User: The target is an ANTAR domain protein from Actinomycetes, possibly just one domain of it. How does the starting minibinder sit on it?

Target: MDENRRLREENHQLKEGMQTRARIDRAMGMVVVLGGVTPDHAWDLLREVSMNTHTKLRIVAEALVAWPAGGALPDDVGHALGIALAAHTSAR

Starting design: MTKEELLKFLKEQLEKVKKGEKTNKYTFEDLSKIMDKSIELLREYVKNSKNAEEILKIIDRAKKIWYEEGKKGNPYEHAKFLLSFFIGIAEVA

The two are predicted to dock like this:
Amino acid sequence: MDENRRLREENHQLKEGMQTRARIDRAMGMVVVLGGVTPDHAWDLLREVSMNTHTKLRIVAEALVAWPAGGALPDDVGHALGIALAAHTSAR
Amino acid sequence: MTKEELLKFLKEQLEKVKKGEKTNKYTFEDLSKIMDKSIELLREYVKNSKNAEEILKIIDRAKKIWYEEGKKGNPYEHAKFLLSFFIGIAEVA
């Protein structure tokens, strides 16, 4: 009884972690496409946006993935992303 | 092709790339065949979606970026993130 509940709870936590990673990976792909940047650079851009907007990276990633299908992109996230992309493109 | 069939195909391609990376099995040309087929099927699926025009522009840009930047550094990493992006598009389109 308790062991089965513990295993289901542990499985749920592992699944949540894999889903968060998958969403971040998708957002990475979007930044690679938008900026024409390497994956390492895309990671730095995502972290920069997260830090500058005080928004958890998971939330930034989810917003970016939903955006092309009409999802809302918070104005501060969109603004920070635009600045970050312009700055990194110029430094190339 | 249904959403579920497209997602299964794309996830299979992602796994194929991950496995091929471990043994350095694929050339850029091999990876490009995976990208081209994935893009073809994704475009066909999204053309009838609500935001088809905007989504198709992003997919077309992804193809351009693959051929311009995908060979730089580690092409397997580029392919994995682009396929992850395609999966995300398929899920929300």

Reply: All structures and outcomes here are computed predictions, plausible but untested by experiment. The binder's fourth helix sets Phe85 against target Gly29, Met30 and Val33, while its Glu91 forms a salt bridge with target Arg26. Its third helix covers target Val33 and Pro68.

User: Binder Ile58 rests on target Pro68, and Phe85 on the Gly29 patch. What do Ile58→Tyr and Phe85→Tyr do?

Reply: They are predicted to weaken binding. Tyr58 additionally reaches target Met30 and Leu34, and Tyr85 keeps the same neighbours, but binder Ile89 leaves target Pro68. Their hydroxyls may suit this nonpolar surface poorly.

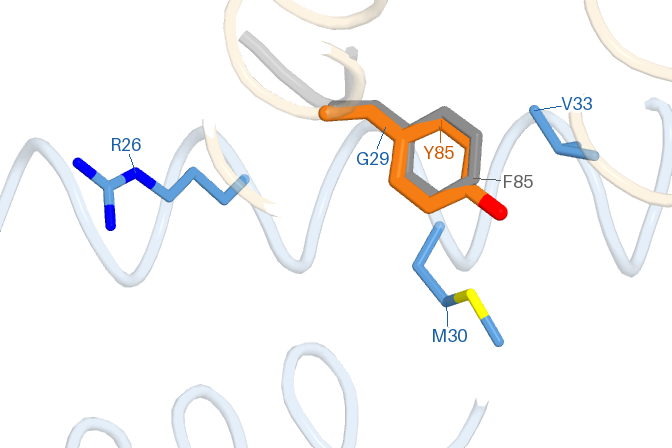
Phe85→Tyr beside target Gly29, Met30 and Val33, with the old side chain gray, the new orange and the target's residues blue. Dashes in these pictures mark polar contacts in a single prediction; the text follows the consensus of the predictions, so the two can differ.

User: What about Arg61→His, Glu77→Leu and Phe85→Arg? Arg61 hydrogen-bonds to the backbone of target Val33 and Leu34, Glu77 grazes target Pro39, and Phe85 covers target Gly29.

Reply: The predicted loss is large, and no reliable bound arrangement emerges. Burying a charge at position 85 and removing arginine's hydrogen bonds could both contribute.

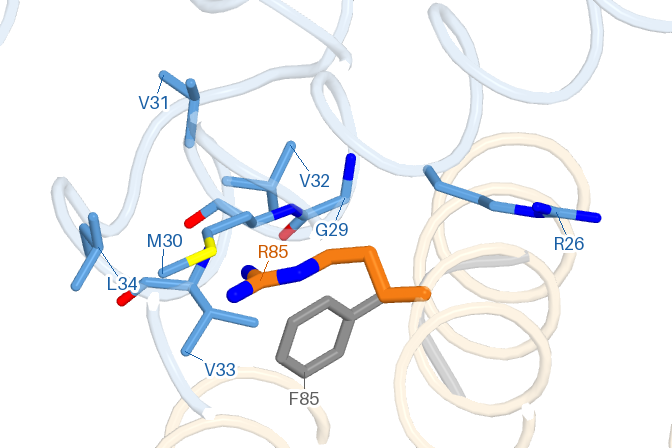
Phe85→Arg, overlaid on the earlier pose, near target Gly29, Met30 and Val33.

User: And Asn51→Gly with Phe85→Leu? Asn51, in a loop, hydrogen-bonds to target Pro68's backbone, while Phe85 sits over target Gly29.

Reply: Predicted binding is about unchanged, so the start remains the incumbent. The mutant docks differently, with Leu85 against target Leu34, Leu81 and Gly82, and Gly51 brushing target Thr89. It therefore says little about leucine in the original site.

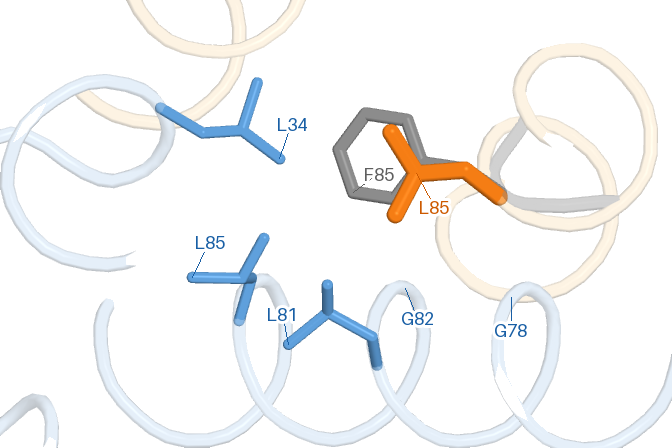
Phe85→Leu near target Leu34, Leu81 and Gly82, with the old binder overlaid on the new pose.

User: Binder Glu54 has no steady partner, and Phe81 lies against target Asp25, Met28 and Pro39. How do Glu54→Leu and Phe81→Tyr fare?

Reply: They are predicted to strengthen binding, and both carry forward. Leu54 settles against target Trp67 and Pro68, binder Ile58 also reaches that tryptophan, and Tyr81 keeps the old ring's partners. Leucine plausibly extends the hydrophobic interface, though neither change is tested alone.

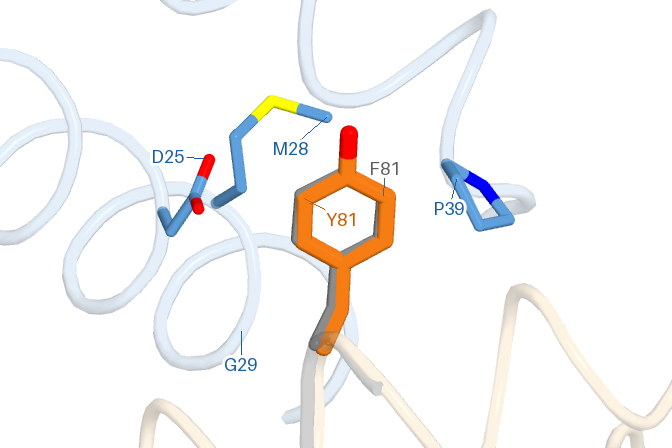
Phe81→Tyr among target Asp25, Met28, Gly29 and Pro39.

User: What follows from Glu69→Lys, Phe85→Gln and Ile89→Glu? The old residues respectively skim target Gly36, cover its Gly29 patch and touch its Pro68.

Reply: A large predicted loss, with no dependable docking. Two hydrophobic contacts give way to polar groups, which are probably costly to strip of water.

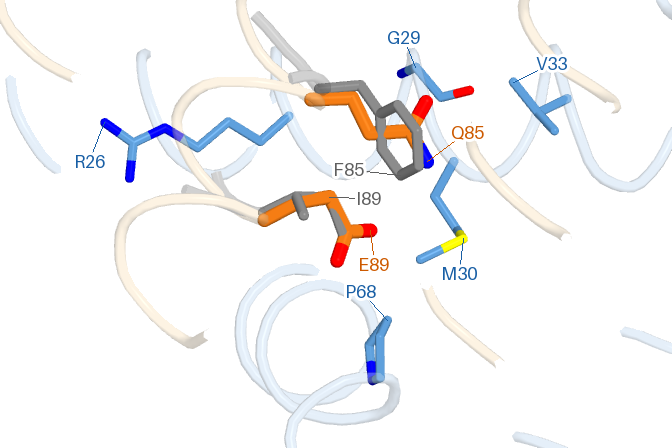
Phe85→Gln and Ile89→Glu with target Gly29, Met30, Val33 and Pro68.

User: Binder Arg61 bonds to the target backbone, His78 touches target Pro39, and Glu91 pairs with target Arg26. What about Arg61→Met, His78→Trp and Glu91→Trp?

Reply: This mutant is predicted to diminish binding sharply and cannot be placed with confidence. Methionine cannot replace arginine's hydrogen bonds, nor tryptophan the salt bridge, so losing both polar anchors may be responsible.

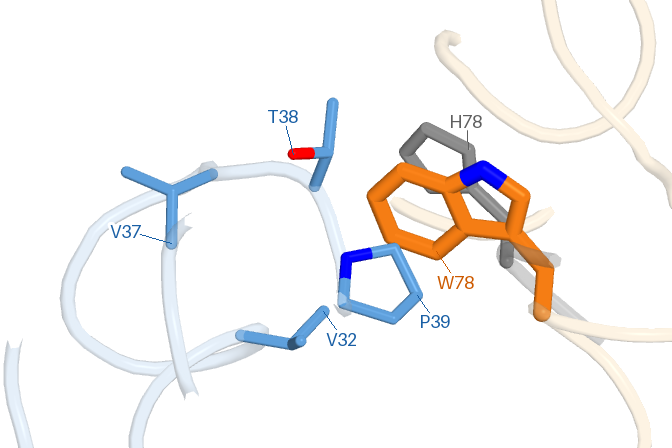
His78→Trp beside target Val32, Val37, Thr38 and Pro39.

User: And Glu69→His with Phe85→Glu, where the old residues skim target Gly36 and cover target Gly29?

Reply: Predicted binding falls steeply, leaving no trustworthy complex. A carboxylate at position 85 would probably be buried against nonpolar groups that cannot compensate for its lost water.

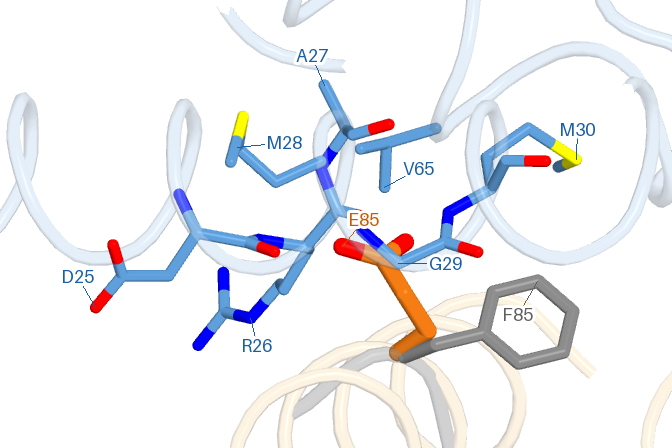
Phe85→Glu, overlaid on the earlier pose, near target Asp25, Gly29 and Met30.

User: How about Asn51→Gly and Tyr81→Phe? Asn51 bonds to target Pro68, and Tyr81 meets target Asp25, Met28 and Pro39.

Reply: The pair is predicted to weaken binding. Phe81 keeps those partners, but Gly51 has no lasting contact, and binder Leu54 and Ile58 leave target Trp67. That end of the interface may loosen, although the missing hydroxyl could also matter.

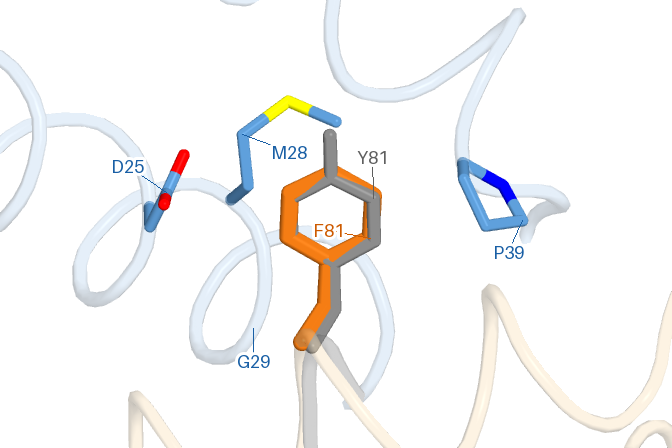
Tyr81→Phe beside target Asp25, Met28 and Pro39.

User: Binder Leu54 touches target Trp67 and Pro68, Glu77 grazes target Pro39, and Phe85 covers target Gly29. What do Leu54→Val, Glu77→Asp and Phe85→Tyr give?

Reply: They give a predicted loss. Asp77 and Tyr85 keep similar contacts, but Val54 disengages, perhaps being too short. Binder Ile58 also loses target Trp67, and binder Ile55 and Ile89 lose target Pro68.

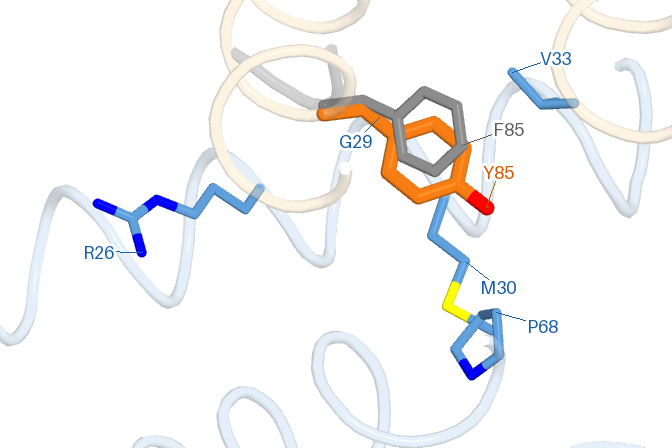
Phe85→Tyr with target Gly29, Met30, Val33 and Pro68.

User: What of Ile65→Asn and Tyr81→Glu? Ile65 lies on target Val33 and Gly36, and Tyr81 on target Asp25, Met28 and Pro39.

Reply: They are predicted to weaken binding greatly, and no convincing placement appears. Both remove nonpolar surface, and Glu81 may also be repelled by target Asp25.

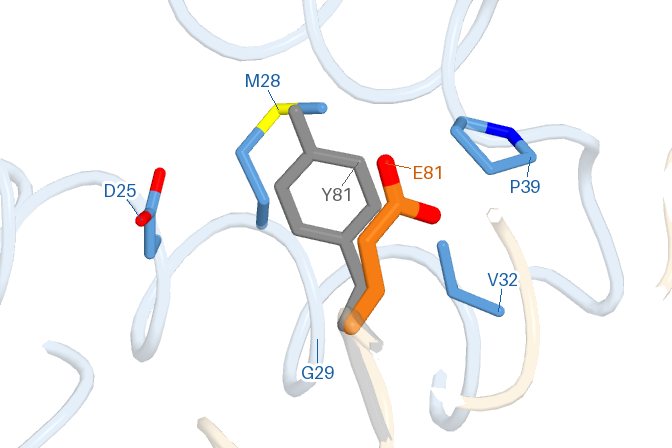
Tyr81→Glu, overlaid on the earlier pose, near target Asp25, Met28 and Pro39.

User: Binder His78 contacts target Pro39, and Val92 contacts target Ala69. What happens with His78→Tyr and Val92→Asn?

Reply: A predicted gain makes this mutant the incumbent. Tyr78 spans target Val32 and Pro39, and Asn92 shifts to target Ala66, while binder Ile65 eases off target Val33 and Gly36. The larger ring may cover its nonpolar patch better, but either change could be responsible.

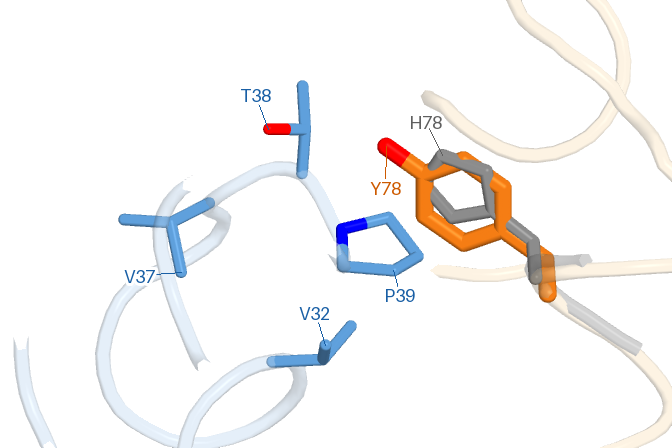
His78→Tyr beside target Val32, Val37, Thr38 and Pro39.

User: Binder Ile65 now only brushes target Val32, Val33 and Gly36, as Ile87 does target Arg26. What about Ile65→Glu with Ile87→Ala?

Reply: These changes are predicted to diminish binding. Glu65 meets target Val32 and Gly36, binder Arg61 adds packing against target Leu34, and Ala87 stays marginal. However, the salt bridge from Glu91 to target Arg26 disappears, which may outweigh the added contacts.

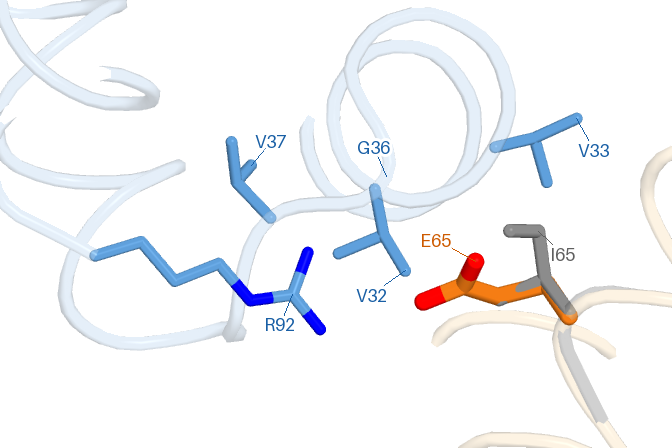
Ile65→Glu near target Val32, Val33, Gly36 and Arg92.

User: And Tyr78→Gln with Phe85→Tyr? The first ring spans target Val32 and Pro39, the second target Gly29, Met30 and Val33.

Reply: Here the predicted loss is large. Tyr85 stays on its patch, but Gln78 hardly reaches its neighbours. Binder Ile65 regains target Gly36, while binder Leu54, Ile89 and Asn92 lose target Trp67, Pro68 and Ala66 respectively, suggesting a wider disturbance of the fit.

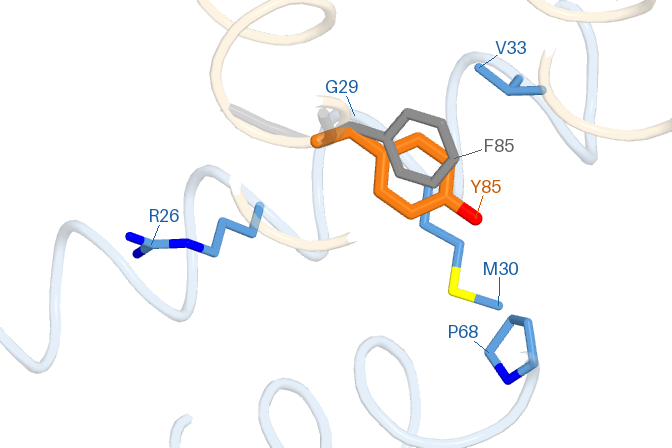
Phe85→Tyr near target Arg26, Gly29, Met30 and Val33.

User: What comes of Arg43→Lys, Asn51→Gly and Phe85→Leu? Arg43 has no regular target partner, Asn51 bonds to target Pro68, and Phe85 covers the target's Gly29 patch.

Reply: Together they are predicted to boost binding, and all three join the incumbent. Leu85 occupies the same patch, Gly51 skims target Pro68, and Lys43 remains unengaged. Binder Ile58 gains target Met30, although Arg61 loses its bond to target Leu34, and binder Ala62 and Ile89 ease off target Val33 and Pro68.

The smaller leucine may make room for binder Ile58. Yet the same changes at 51 and 85 are neutral in the starting design, so the surrounding sequence seems to matter.

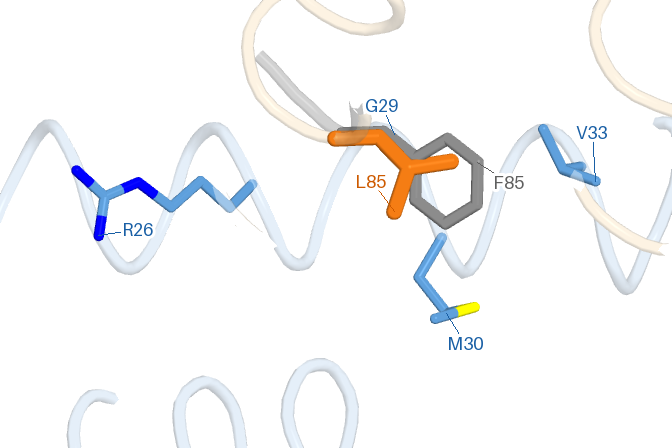
Phe85→Leu against target Arg26, Gly29, Met30 and Val33.

User: Binder Gly51 skims target Pro68, Arg61 bonds to target Val33, and Asn92 touches target Ala66. How do Gly51→Ser, Arg61→Leu and Asn92→Ile compare?

Reply: The result is a predicted loss. Ser51 bonds to target Pro68's backbone, and both it and Ile92 reach target Ala69, which binder Ile55 leaves. Leu61 still touches target Val33 but cannot hydrogen-bond to it, a plausible cost.

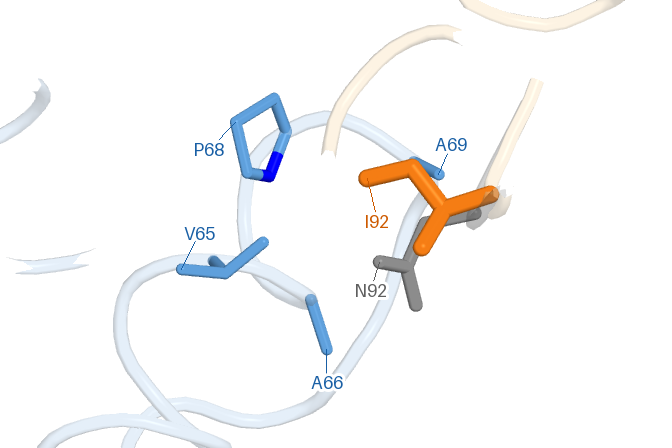
Asn92→Ile near target Ala66, Pro68 and Ala69.

User: What about Ile58→Trp and Ser84→His? Ile58 contacts target Met30 and Pro68, and Ser84 target Asp25 and Arg26.

Reply: This mutant is predicted to weaken binding. Trp58 adds target Val33, Leu34 and Trp67, His84 hydrogen-bonds to target Arg26, and the third helix regains contacts around target Val33. But binder Leu54 loses target Trp67 and Pro68, and Ile55 loses that proline too, so the bulky ring may displace useful neighbours.

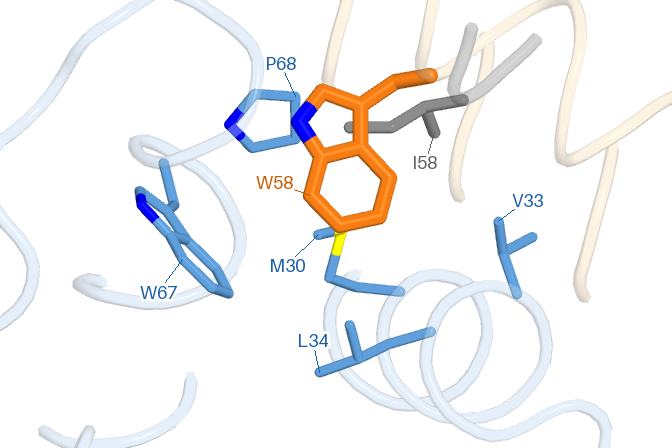
Ile58→Trp among target Met30, Val33, Leu34, Trp67 and Pro68.

User: Binder Tyr81 meets target Asp25, Met28 and Pro39, and Leu85 target Gly29, Met30 and Val33. What do Tyr81→Phe and Leu85→Tyr do?

Reply: They are predicted to diminish binding greatly. Both positions keep their partners, and binder Arg61 and Ala62 recover earlier contacts, but Leu54 loses target Trp67 and Ile58 loses target Met30. Tyr85 may crowd the third helix, though the contacts do not explain so large a drop.

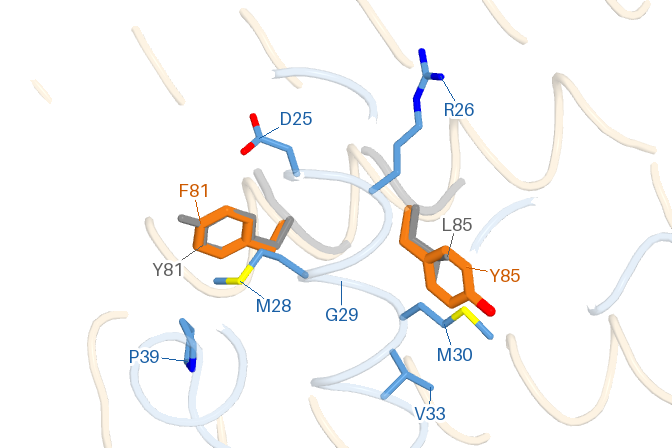
Leu85→Tyr and Tyr81→Phe with target Asp25, Met28, Gly29, Met30, Val33 and Pro39.

User: And Ile58→Phe with Ala62→Leu? Ile58 rests on target Met30 and Pro68, while Ala62 just reaches target Val33.

Reply: A large predicted loss follows, without a credible bound structure. Enlarging two residues a helical turn apart probably overfills the space facing the target.

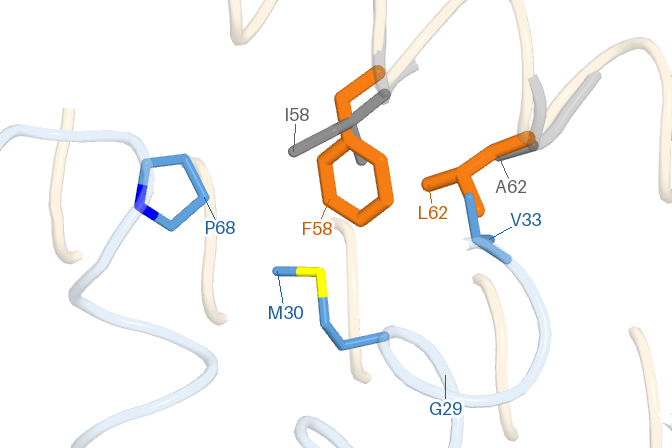
Ile58→Phe and Ala62→Leu, overlaid on the earlier pose, near target Met30, Val33 and Pro68.

User: Which design is best overall, and what does this target want?

Reply: The best carries Arg43→Lys, Asn51→Gly, Glu54→Leu, His78→Tyr, Phe81→Tyr, Phe85→Leu and Val92→Asn. It shows a large predicted gain over the start, with a confidently modelled interface.

Final design: MTKEELLKFLKEQLEKVKKGEKTNKYTFEDLSKIMDKSIELLKEYVKNSKGAELILKIIDRAKKIWYEEGKKGNPYEYAKYLLSLFIGIAENA

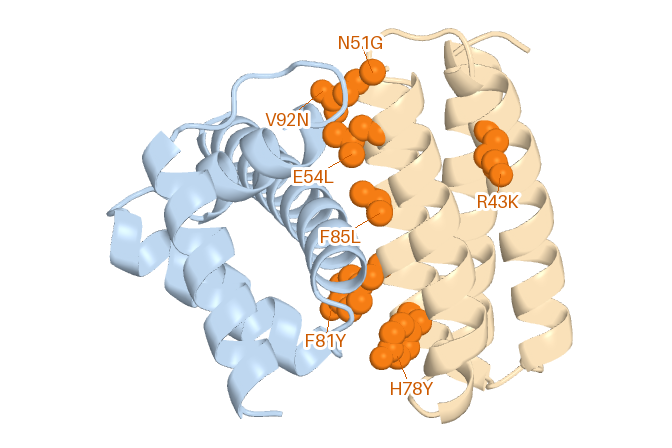
The final complex, with the target pale blue, the binder pale orange and side chains that differ from the start as orange spheres.

The predictions favor a closely fitted hydrophobic centre: leucine at binder position 85 over target Gly29, Met30 and Val33, and binder Leu54, Ile55 and Ile58 around target Trp67 and Pro68. Alongside, they favor tyrosines at binder positions 78 and 81, flanking target Pro39. Polar anchors complete the site, with binder Arg61 bonding to target Val33's backbone and binder Glu91 pairing with target Arg26.

On the binder, they disfavor charge, glutamine or tyrosine at 85, aromatic bulk at 58, a shorter side chain at 54, smaller polar residues at 78 or 81, and replacing Arg61. Because every mutant combines changes, these preferences are inferred from patterns rather than isolated effects.